# Greasy Patches Among Lysines: A Helical Binder on CTP Synthase

Our target is CTP synthase, the enzyme that makes CTP from UTP. The site in front of us poses a mixed chemical problem. Part of it is greasy, with valine, methionine, leucine and proline side chains exposed. Beside these sit several lysines and an arginine, all positively charged, and a loop offering polar backbone and an acid. A binder has to bury oil against oil, answer the positive charge, and avoid putting the wrong one in the wrong place.

The binder is a small protein of 89 residues, and it meets the target mainly through its first two helices. Please keep in mind that every structure and every outcome here is computed, and no experiment has tested any of them.

Target sequence: MKPKKQRKYIFVTGGVMSGVGKGIASSSIGAILKARGFVVTALKIDPYINVDAGTMNPTEHGEVFVLEDGDETDQDMGNYERFLDITLSRVNYMTTGRVYQEVIRRERNLEYKGKNVEVVPDIPFEVIRRIEIATEKANADITIVEIGGTIGEYQNMLFLEAARMMKGKKPDDVAFCMVSYLPVPSKVGEMKTKPTQYASRTLNSAGIQADVIIARASMALDQKRKDKIAMFCNIRPECVISAPDVESIYDVPVNFEKDHLSTILCNILKIEMKNRPLHLSACLLYTSPSPRDS

Starting binder, our first template: SNKEKFKKLAKKFNKKLEKVIKKIMSSDDDDEDEQDKFYDKAYKIEEDFIKVVMSVLKSGSDDDDAYKKAVKMLKKLIKQLDKLEKKIS

Computed backbone of the complex, before any changes:
Amino acid sequence: MKPKKQRKYIFVTGGVMSGVGKGIASSSIGAILKARGFVVTALKIDPYINVDAGTMNPTEHGEVFVLEDGDETDQDMGNYERFLDITLSRVNYMTTGRVYQEVIRRERNLEYKGKNVEVVPDIPFEVIRRIEIATEKANADITIVEIGGTIGEYQNMLFLEAARMMKGKKPDDVAFCMVSYLPVPSKVGEMKTKPTQYASRTLNSAGIQADVIIARASMALDQKRKDKIAMFCNIRPECVISAPDVESIYDVPVNFEKDHLSTILCNILKIEMKNRPLHLSACLLYTSPSPRDS
Amino acid sequence: SNKEKFKKLAKKFNKKLEKVIKKIMSSDDDDEDEQDKFYDKAYKIEEDFIKVVMSVLKSGSDDDDAYKKAVKMLKKLIKQLDKLEKKIS
Repeated sequence: MKPKKQRKYIFVTGGVMSGVGKGIASSSIGAILKARGFVVTALKIDPYINVDAGTMNPTEHGEVFVLEDGDETDQDMGNYERFLDITLSRVNYMTTGRVYQEVIRRERNLEYKGKNVEVVPDIPFEVIRRIEIATEKANADITIVEIGGTIGEYQNMLFLEAARMMKGKKPDDVAFCMVSYLPVPSKVGEMKTKPTQYASRTLNSAGIQADVIIARASMALDQKRKDKIAMFCNIRPECVISAPDVESIYDVPVNFEKDHLSTILCNILKIEMKNRPLHLSACLLYTSPSPRDS
Repeated sequence: SNKEKFKKLAKKFNKKLEKVIKKIMSSDDDDEDEQDKFYDKAYKIEEDFIKVVMSVLKSGSDDDDAYKKAVKMLKKLIKQLDKLEKKIS
């Protein structure tokens, strides 16, 4: 009898800047790994605080939650379904409020067996449990977890703590991808790497070492910039992925594979690809052709 | 409570930090070295913030003395952000 299926997790996070494209990066990572033959699911974590979930008025038009970027949230879930050719449900979207509500419900139902419930570790434990539920529901080989928000929102640190705990328990099962933007000032015309160095050290202060840096910029990174980021962020230069701005979001996975991101992630996670590389546009056609269609 | 004060100050810090970072990024100053100094200072303030937050989150639940200390430190960090913001042209 074979051992239980090994589950792998890729966390996608950023630093203090919002709007860096974590959702598209997450969708694109999922697409390239699905093209390699893995069963992939995705989950988004939004760091909302629901101080008193028991008194919230749950209108029957949906969940009551505060969206800092409601359009981005809707776009991310749609992009996940499109890029991964899957149907997502409530288990694929996690908020601070839903996590606290469940911990409070379990405490009130004596499911902690008289133990004191603490923010650490009980909130991170509930986060991990919900990630595992989403993974099991999809029977996923790889679960991509987008950590929304910024590190300056303190509830985001609880989600990072959950990811750190998962990495600490099974280091080969977890990879961290950091998305950062590299500005190109108009007068100098040179790409600045300091904001990326800054974001990387910010994650280090939360106990997280990025395995991969997805470097967003108005133009592609040259090797000189990759080498500089690698040196200051303590990663290998091949783990710096050039993510230039594109007109079509469907070009993002193509650009990731120009830098061999699927191979890099498989090496980090110690798993072997099931498929030889295919032309990515053909893979997108077979998995979820938007009918170009129509 | 000190826990509630902490939550409010942490939110305020987050908003100010992002505002400061955006101001550094949009600076018209061509002095690359000065812009880098602003980034370094903002990073140090954020690093200190993360240490404060992680310390209080890892303390015992409802440890009011831990939250009281964290509130004092957050107020200092917010003042440091205010000073930094004024220096950015």

## Helix 1, from Tyr154 to Met17

We begin near the end of helix 1, with serine 26 to phenylalanine. In the template, the binder's Ser26 has no steady contact with the target. With this change evaluated, the binder is predicted to bind about as strongly as the template, which stays as it is. Phe26 now rests on the target's Tyr181 and Pro183, but elsewhere the binder's Ile21 lets go of Met17 and its Ile50 lets go of Ser205. The gains and losses may simply offset each other.

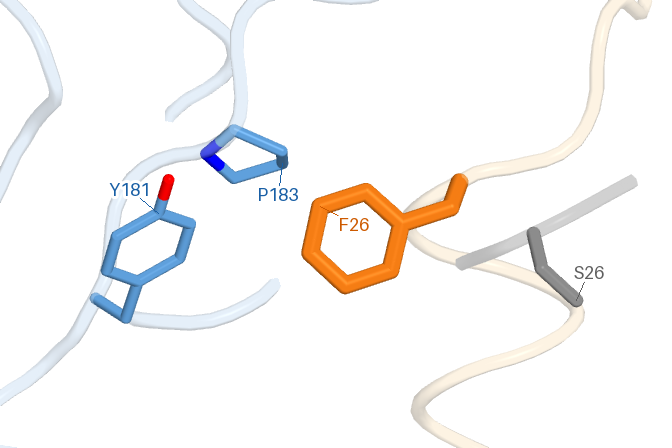
Close-up of serine 26 to phenylalanine, with the old side chain in gray, the new one in orange, and the target's Tyr181 and Pro183 in blue. These views use one predicted model apiece and draw its polar contacts as dashes; the text goes by what most predictions agree on, which may be fewer bonds.

One stretch back along the helix, take isoleucine 21 to glutamate. Ile21 lies against the target's Met17. Binding to the target under this change is predicted to be impaired, and the template stays. The model does not settle on a position for Glu21. A likely reason is that a charged side chain is a poor partner for greasy Met17.

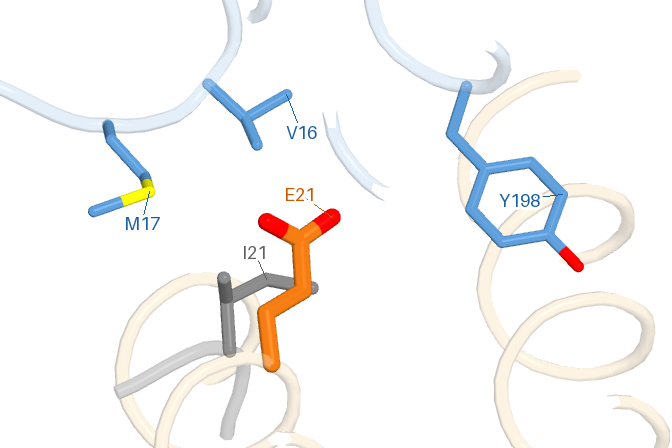
Close-up of isoleucine 21 to glutamate, with the target's Val16, Met17 and Tyr198.

Near the start of the helix, the change is lysine 7 to arginine. Lys7 sits against the target's Tyr154. The change probably makes no difference to binding, by this prediction, so the template is kept. Arg7 holds on to Tyr154 and adds a salt bridge to the target's Asp52. The contacts do not explain why that extra bridge brings no predicted benefit.

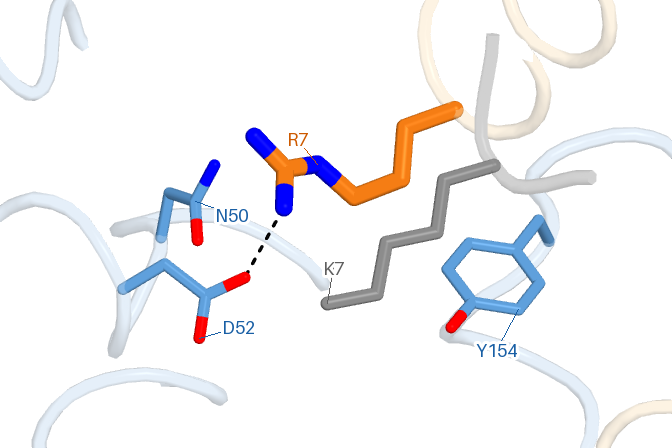
Close-up of lysine 7 to arginine, with the target's Asn50, Asp52 and Tyr154.

## Helix 2, facing Tyr198 and Arg201

Now we cross to the middle of helix 2, for tyrosine 43 to phenylalanine. Tyr43 rests on the target's Tyr198 and Arg201. The change seems to enhance predicted affinity, and this mutant becomes the new template. Phe43 keeps both neighbors, and the binder's Asp40 gains a salt bridge to Arg201, although Asn14 loses its hydrogen bond to Thr150. Tyr43 showed no hydrogen bond to the target, so perhaps its hydroxyl was little to give up.

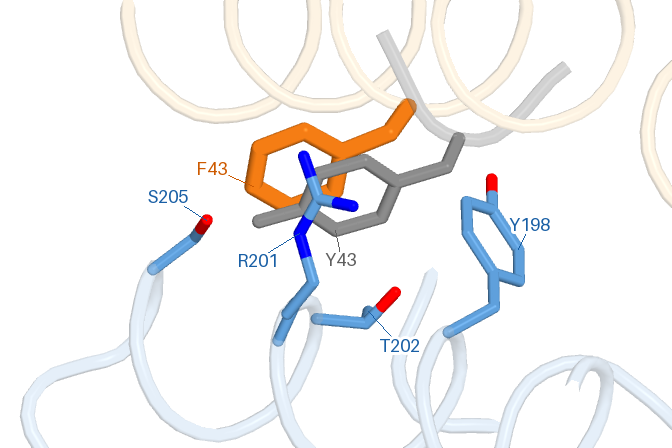
Close-up of tyrosine 43 to phenylalanine, with the target's Tyr198, Arg201, Thr202 and Ser205.

## Where the helices turn, and where helix 2 ends

Back on helix 1, close to the turn, the change is methionine 25 to alanine. Met25 covers the target's Met17, Pro183 and Pro195. What this change produces, where the target is concerned, is weaker predicted binding, and the template stays. Ala25 makes no steady contact. Its short side chain probably cannot fill the greasy space that methionine occupied.

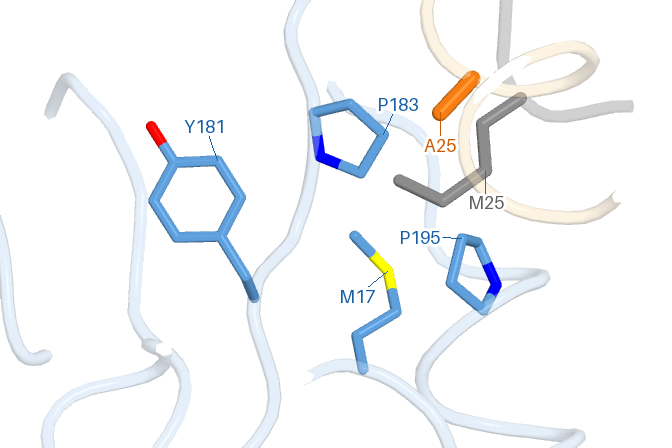
Close-up of methionine 25 to alanine, with the target's Met17, Tyr181, Pro183 and Pro195.

At the far end of helix 2 comes lysine 58 to alanine. Lys58 lies along the target's Val120. The change renders the binder far less potent at binding the target, according to the prediction, and it is not carried forward. Ala58 has no clearly modelled place. Losing lysine's long side chain may matter, but one contact with a valine hardly accounts for so large a drop.

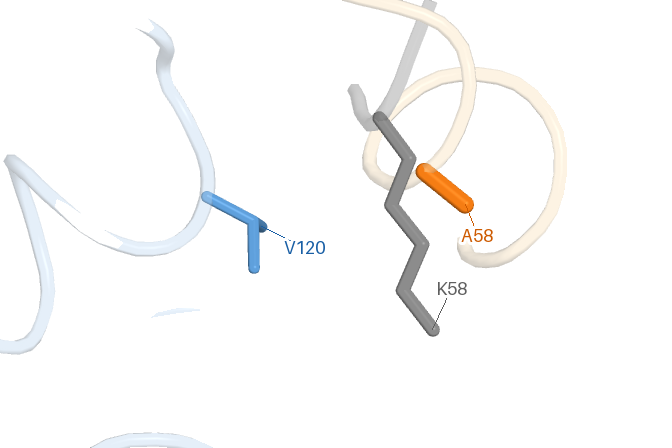
Close-up of lysine 58 to alanine, with the target's Val120.

A double mutant follows: isoleucine 21 to glutamate with aspartate 28 to glutamate. In the current template, Ile21 touches the target's Val16, Met17 and Tyr198, while Asp28, in the loop between the helices, sits against Pro185. This binder is predicted to bind far more weakly than the template, which stays. Neither new glutamate settles into a clear position. Glutamate 21 alone already looked weaker in the starting design, again consistent with charge suiting this greasy spot badly. What glutamate 28 contributes remains unknown.

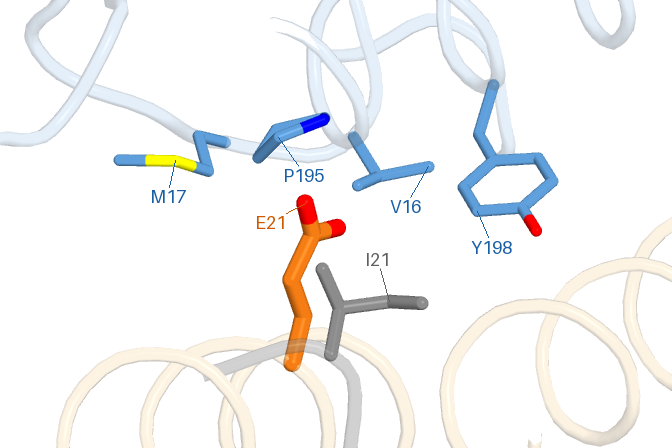
Close-up of isoleucine 21 to glutamate, with the target's Val16, Met17, Pro195 and Tyr198.

## The lysines and the Gly152 loop

Another pair, this time on helix 2: glutamate 32 to aspartate and alanine 42 to phenylalanine. Glu32 forms a salt bridge with the target's Lys192, and Ala42 only grazes Tyr198. Binding to the target under these changes is predicted to be preserved, and the template is unchanged. Asp32 keeps the salt bridge, as its unchanged charge would suggest. Phe42 reaches Val16, yet the whole binder shifts, and Ile21 loses Tyr198. With so much moving, the two effects cannot be separated.

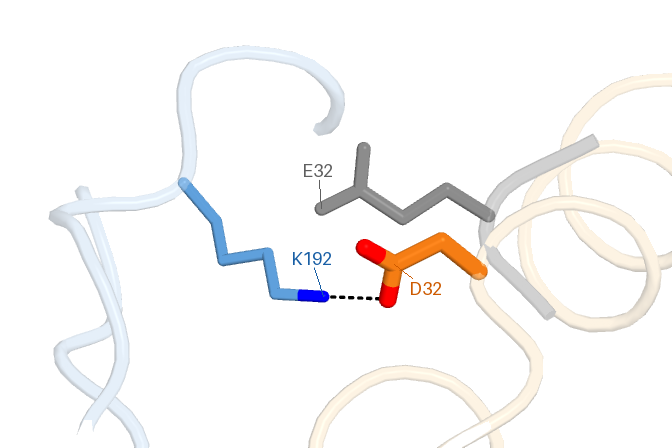
Close-up of glutamate 32 to aspartate, with the target's Lys192.

Here the changes are asparagine 14 to aspartate on helix 1 and glutamine 35 to glutamate on helix 2. The side chain of Asn14 hydrogen-bonds to the backbone of the target's Gly152 and sits against Glu153. Gln35 has no steady contact. Together the changes probably improve binding, as predicted, and this mutant becomes the template. Asp14 now hydrogen-bonds to Thr150, though it sits near Glu153, which carries the same charge. Glu35 gains a salt bridge to Lys192. That new pairing of opposite charges may help, but the two changes are never tested apart.

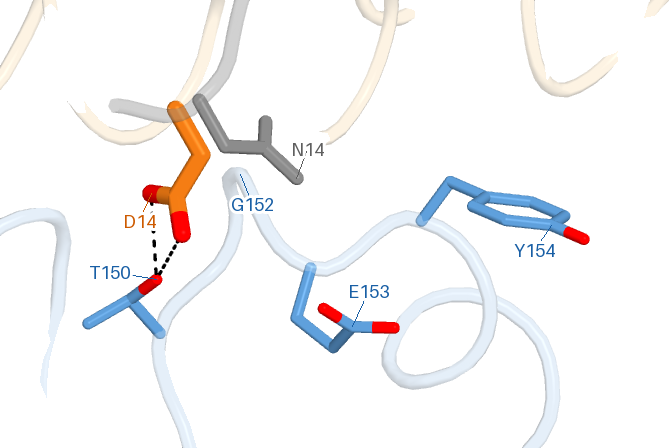
Close-up of asparagine 14 to aspartate, with the target's Thr150, Gly152, Glu153 and Tyr154.

## Helix 2 again, from Tyr198 to Met157

We return to position 43, now with phenylalanine 43 to histidine. Phe43 rests on the target's Tyr198 and Arg201, and its backbone hydrogen-bonds to Tyr198. The change seems to enhance affinity in the prediction, and it is carried forward. His43 keeps both side-chain neighbors, while that backbone bond is no longer seen. Histidine is still aromatic but more polar, which may suit these mixed surroundings; the contacts themselves show no clear gain.

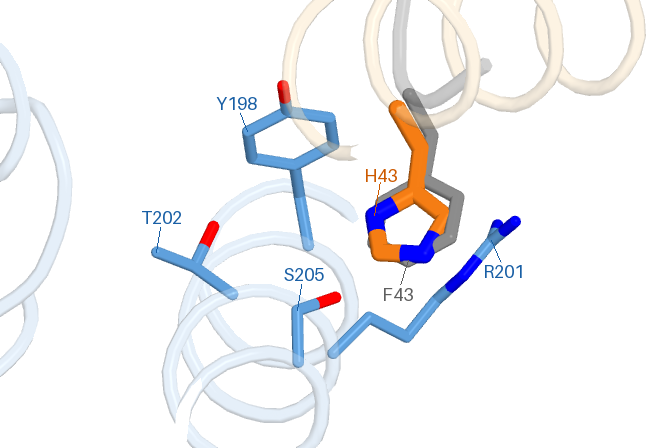
Close-up of phenylalanine 43 to histidine, with the target's Tyr198, Arg201, Thr202 and Ser205.

Methionine 25 to alanine comes back, joined by isoleucine 50 to arginine. Met25 covers the target's Met17, Pro183 and Pro195, and Ile50, on helix 2, covers Met157. What the pair produces, where the target is concerned, is tighter predicted binding, and this mutant becomes the template. Ala25 now makes only light contact. Arg50 stays on Met157, also meets Ser205, and its side chain hydrogen-bonds to the backbone of Thr202. Since alanine 25 alone looked weaker in an earlier template, arginine may be the helpful partner, but arginine 50 is never tried alone.

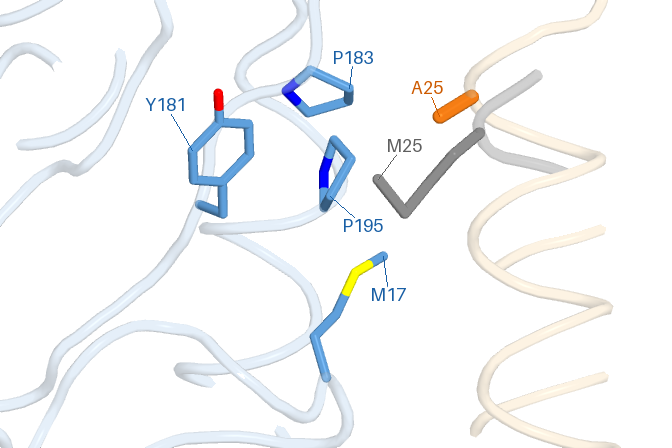
Close-up of methionine 25 to alanine, with the target's Met17, Tyr181, Pro183 and Pro195.

## The Tyr154 edge and the loop after helix 2

This mutant combines lysine 7 to glutamine with serine 26 to phenylalanine. Lys7 sits against the target's Tyr154, and Ser26 brushes Pro185, Lys187 and Val188. The changes render the binder neither more nor less potent at binding the target, by prediction, and the template stays. Gln7 has only a faint touch on Tyr154, while Phe26 gains Met17 and Pro183. As before, contacts won and lost may balance.

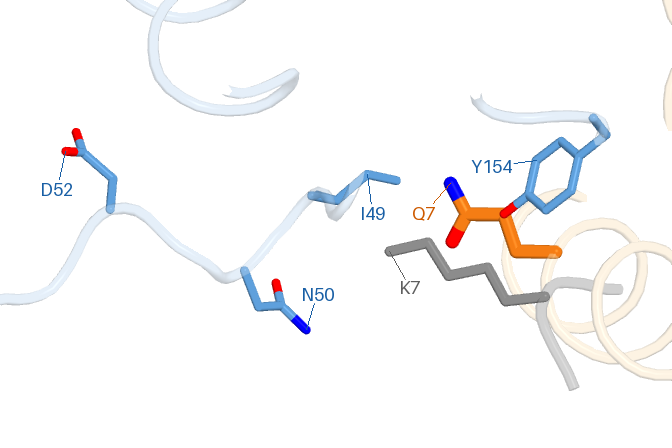
Close-up of lysine 7 to glutamine, with the target's Ile49, Asn50, Asp52 and Tyr154.

Next to consider are alanine 10 to glycine, on helix 1, and glycine 60 to aspartate, in the loop after helix 2. Ala10 just grazes the target's Tyr154, and Gly60 meets nothing steadily. This binder is predicted to bind about as strongly as the template, which is retained. Neither new residue has a steady contact, so there was probably little to lose or gain.

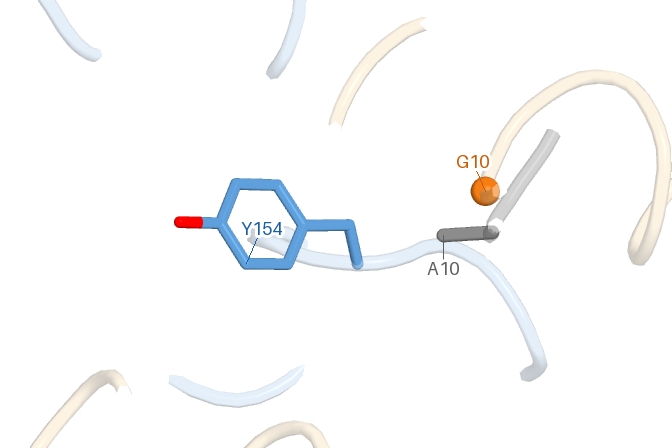
Close-up of alanine 10 to glycine, with the target's Tyr154.

In the same loop, serine 61 becomes methionine and aspartate 62 becomes lysine. Neither old residue holds the target steadily. Binding under these changes is predicted to be preserved, and the template stays. Met61 finds the target's Tyr100, Lys62 finds nothing, and the binder's Lys7 loses Tyr154. That exchange may leave the balance level.

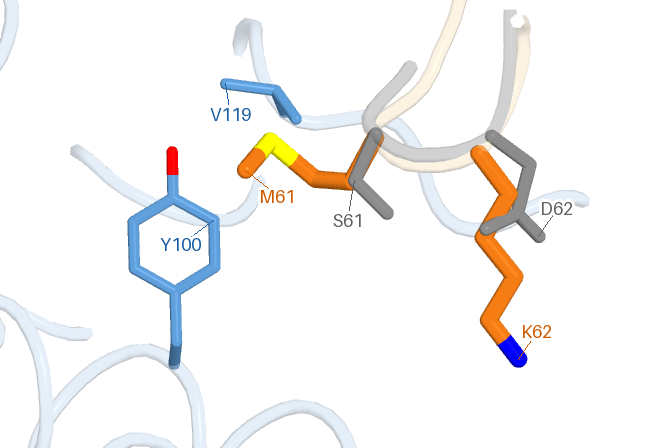
Close-up of serine 61 to methionine and aspartate 62 to lysine, with the target's Tyr100 and Val119.

## The end of helix 2, at Val119 and Leu158

Here leucine 57 to serine is paired with glycine 60 to aspartate. Leu57 covers the target's Val119, Tyr154 and Leu158, while Gly60 has no steady contact. The pair probably impairs binding, the prediction says, and the template is kept. Ser57 stays on Val119, and its backbone bonds to the backbones of Val119 and Val120, but Tyr154 and Leu158 are lost. A small polar side chain likely covers this greasy patch poorly.

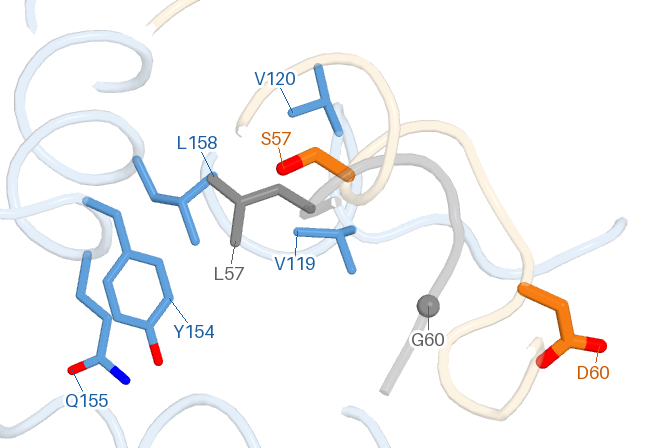
Close-up of leucine 57 to serine and glycine 60 to aspartate, with the target's Val119, Val120, Tyr154, Gln155 and Leu158.

Now leucine 57 to serine stands alone, starting from the same three contacts with Val119, Tyr154 and Leu158. It seems to diminish predicted affinity severely, and the template stays. Ser57 keeps only Val119, which fits the same explanation: too small and too polar. Why the drop is larger without aspartate 60 is not clear from the contacts.

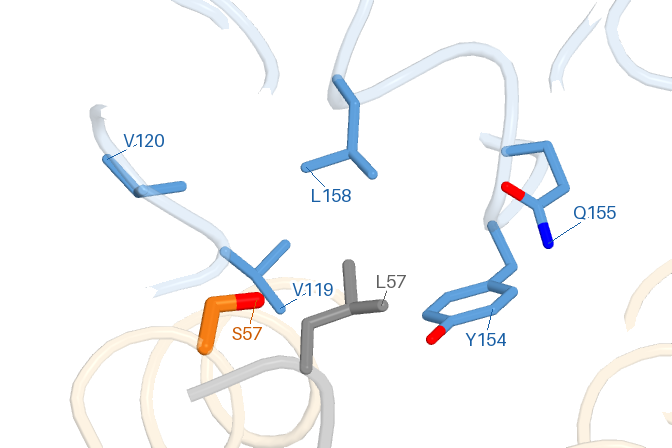
Close-up of leucine 57 to serine, with the target's Val119, Val120, Tyr154, Gln155 and Leu158.

## The whole interface

The overall best is the template we now hold, with Asp14, Ala25, Glu35, His43 and Arg50. It is predicted to bind far better than the starting design.

Best design: SNKEKFKKLAKKFDKKLEKVIKKIASSDDDDEDEEDKFYDKAHKIEEDFRKVVMSVLKSGSDDDDAYKKAVKMLKKLIKQLDKLEKKIS

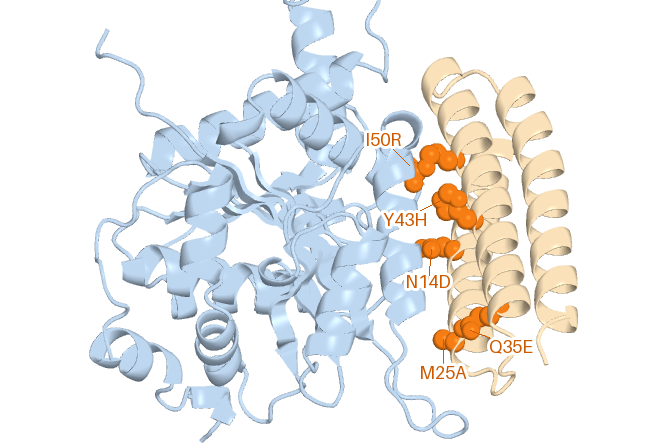
The whole final complex, with the target in pale blue, the binder in pale orange, and the side chains that differ from the start as orange spheres.

## What this target wants from a binder

The predictions favor greasy side chains at two binder positions above all. Position 21 needs one against Val16, Met17 and Tyr198, and glutamate there is to be avoided. Position 57 needs one large enough to span Val119, Tyr154 and Leu158, and serine falls short.

Position 43 favors an aromatic ring beside Tyr198 and Arg201, with histidine predicted ahead of phenylalanine, and phenylalanine ahead of tyrosine. Around it, acids suit the positive charges: in the best model, Glu35 and Asp36 pair with the lysines, and Asp40 pairs with Arg201. The support for glutamate 35 comes only from a paired change with aspartate 14.

Arginine at position 50 looks promising, since it can lie on Met157 and still reach polar partners, but it was tested only alongside alanine 25. That alanine is best avoided on its own, at least in the earlier template. Lysine 58 is worth keeping, even though its contacts do not fully say why.

Positions 7 and 26 tolerate the changes tried, as do the pairs at 10 with 60 and at 61 with 62. The predictions give little reason to spend effort there. Better to protect the greasy anchors first, and then match the charges around them.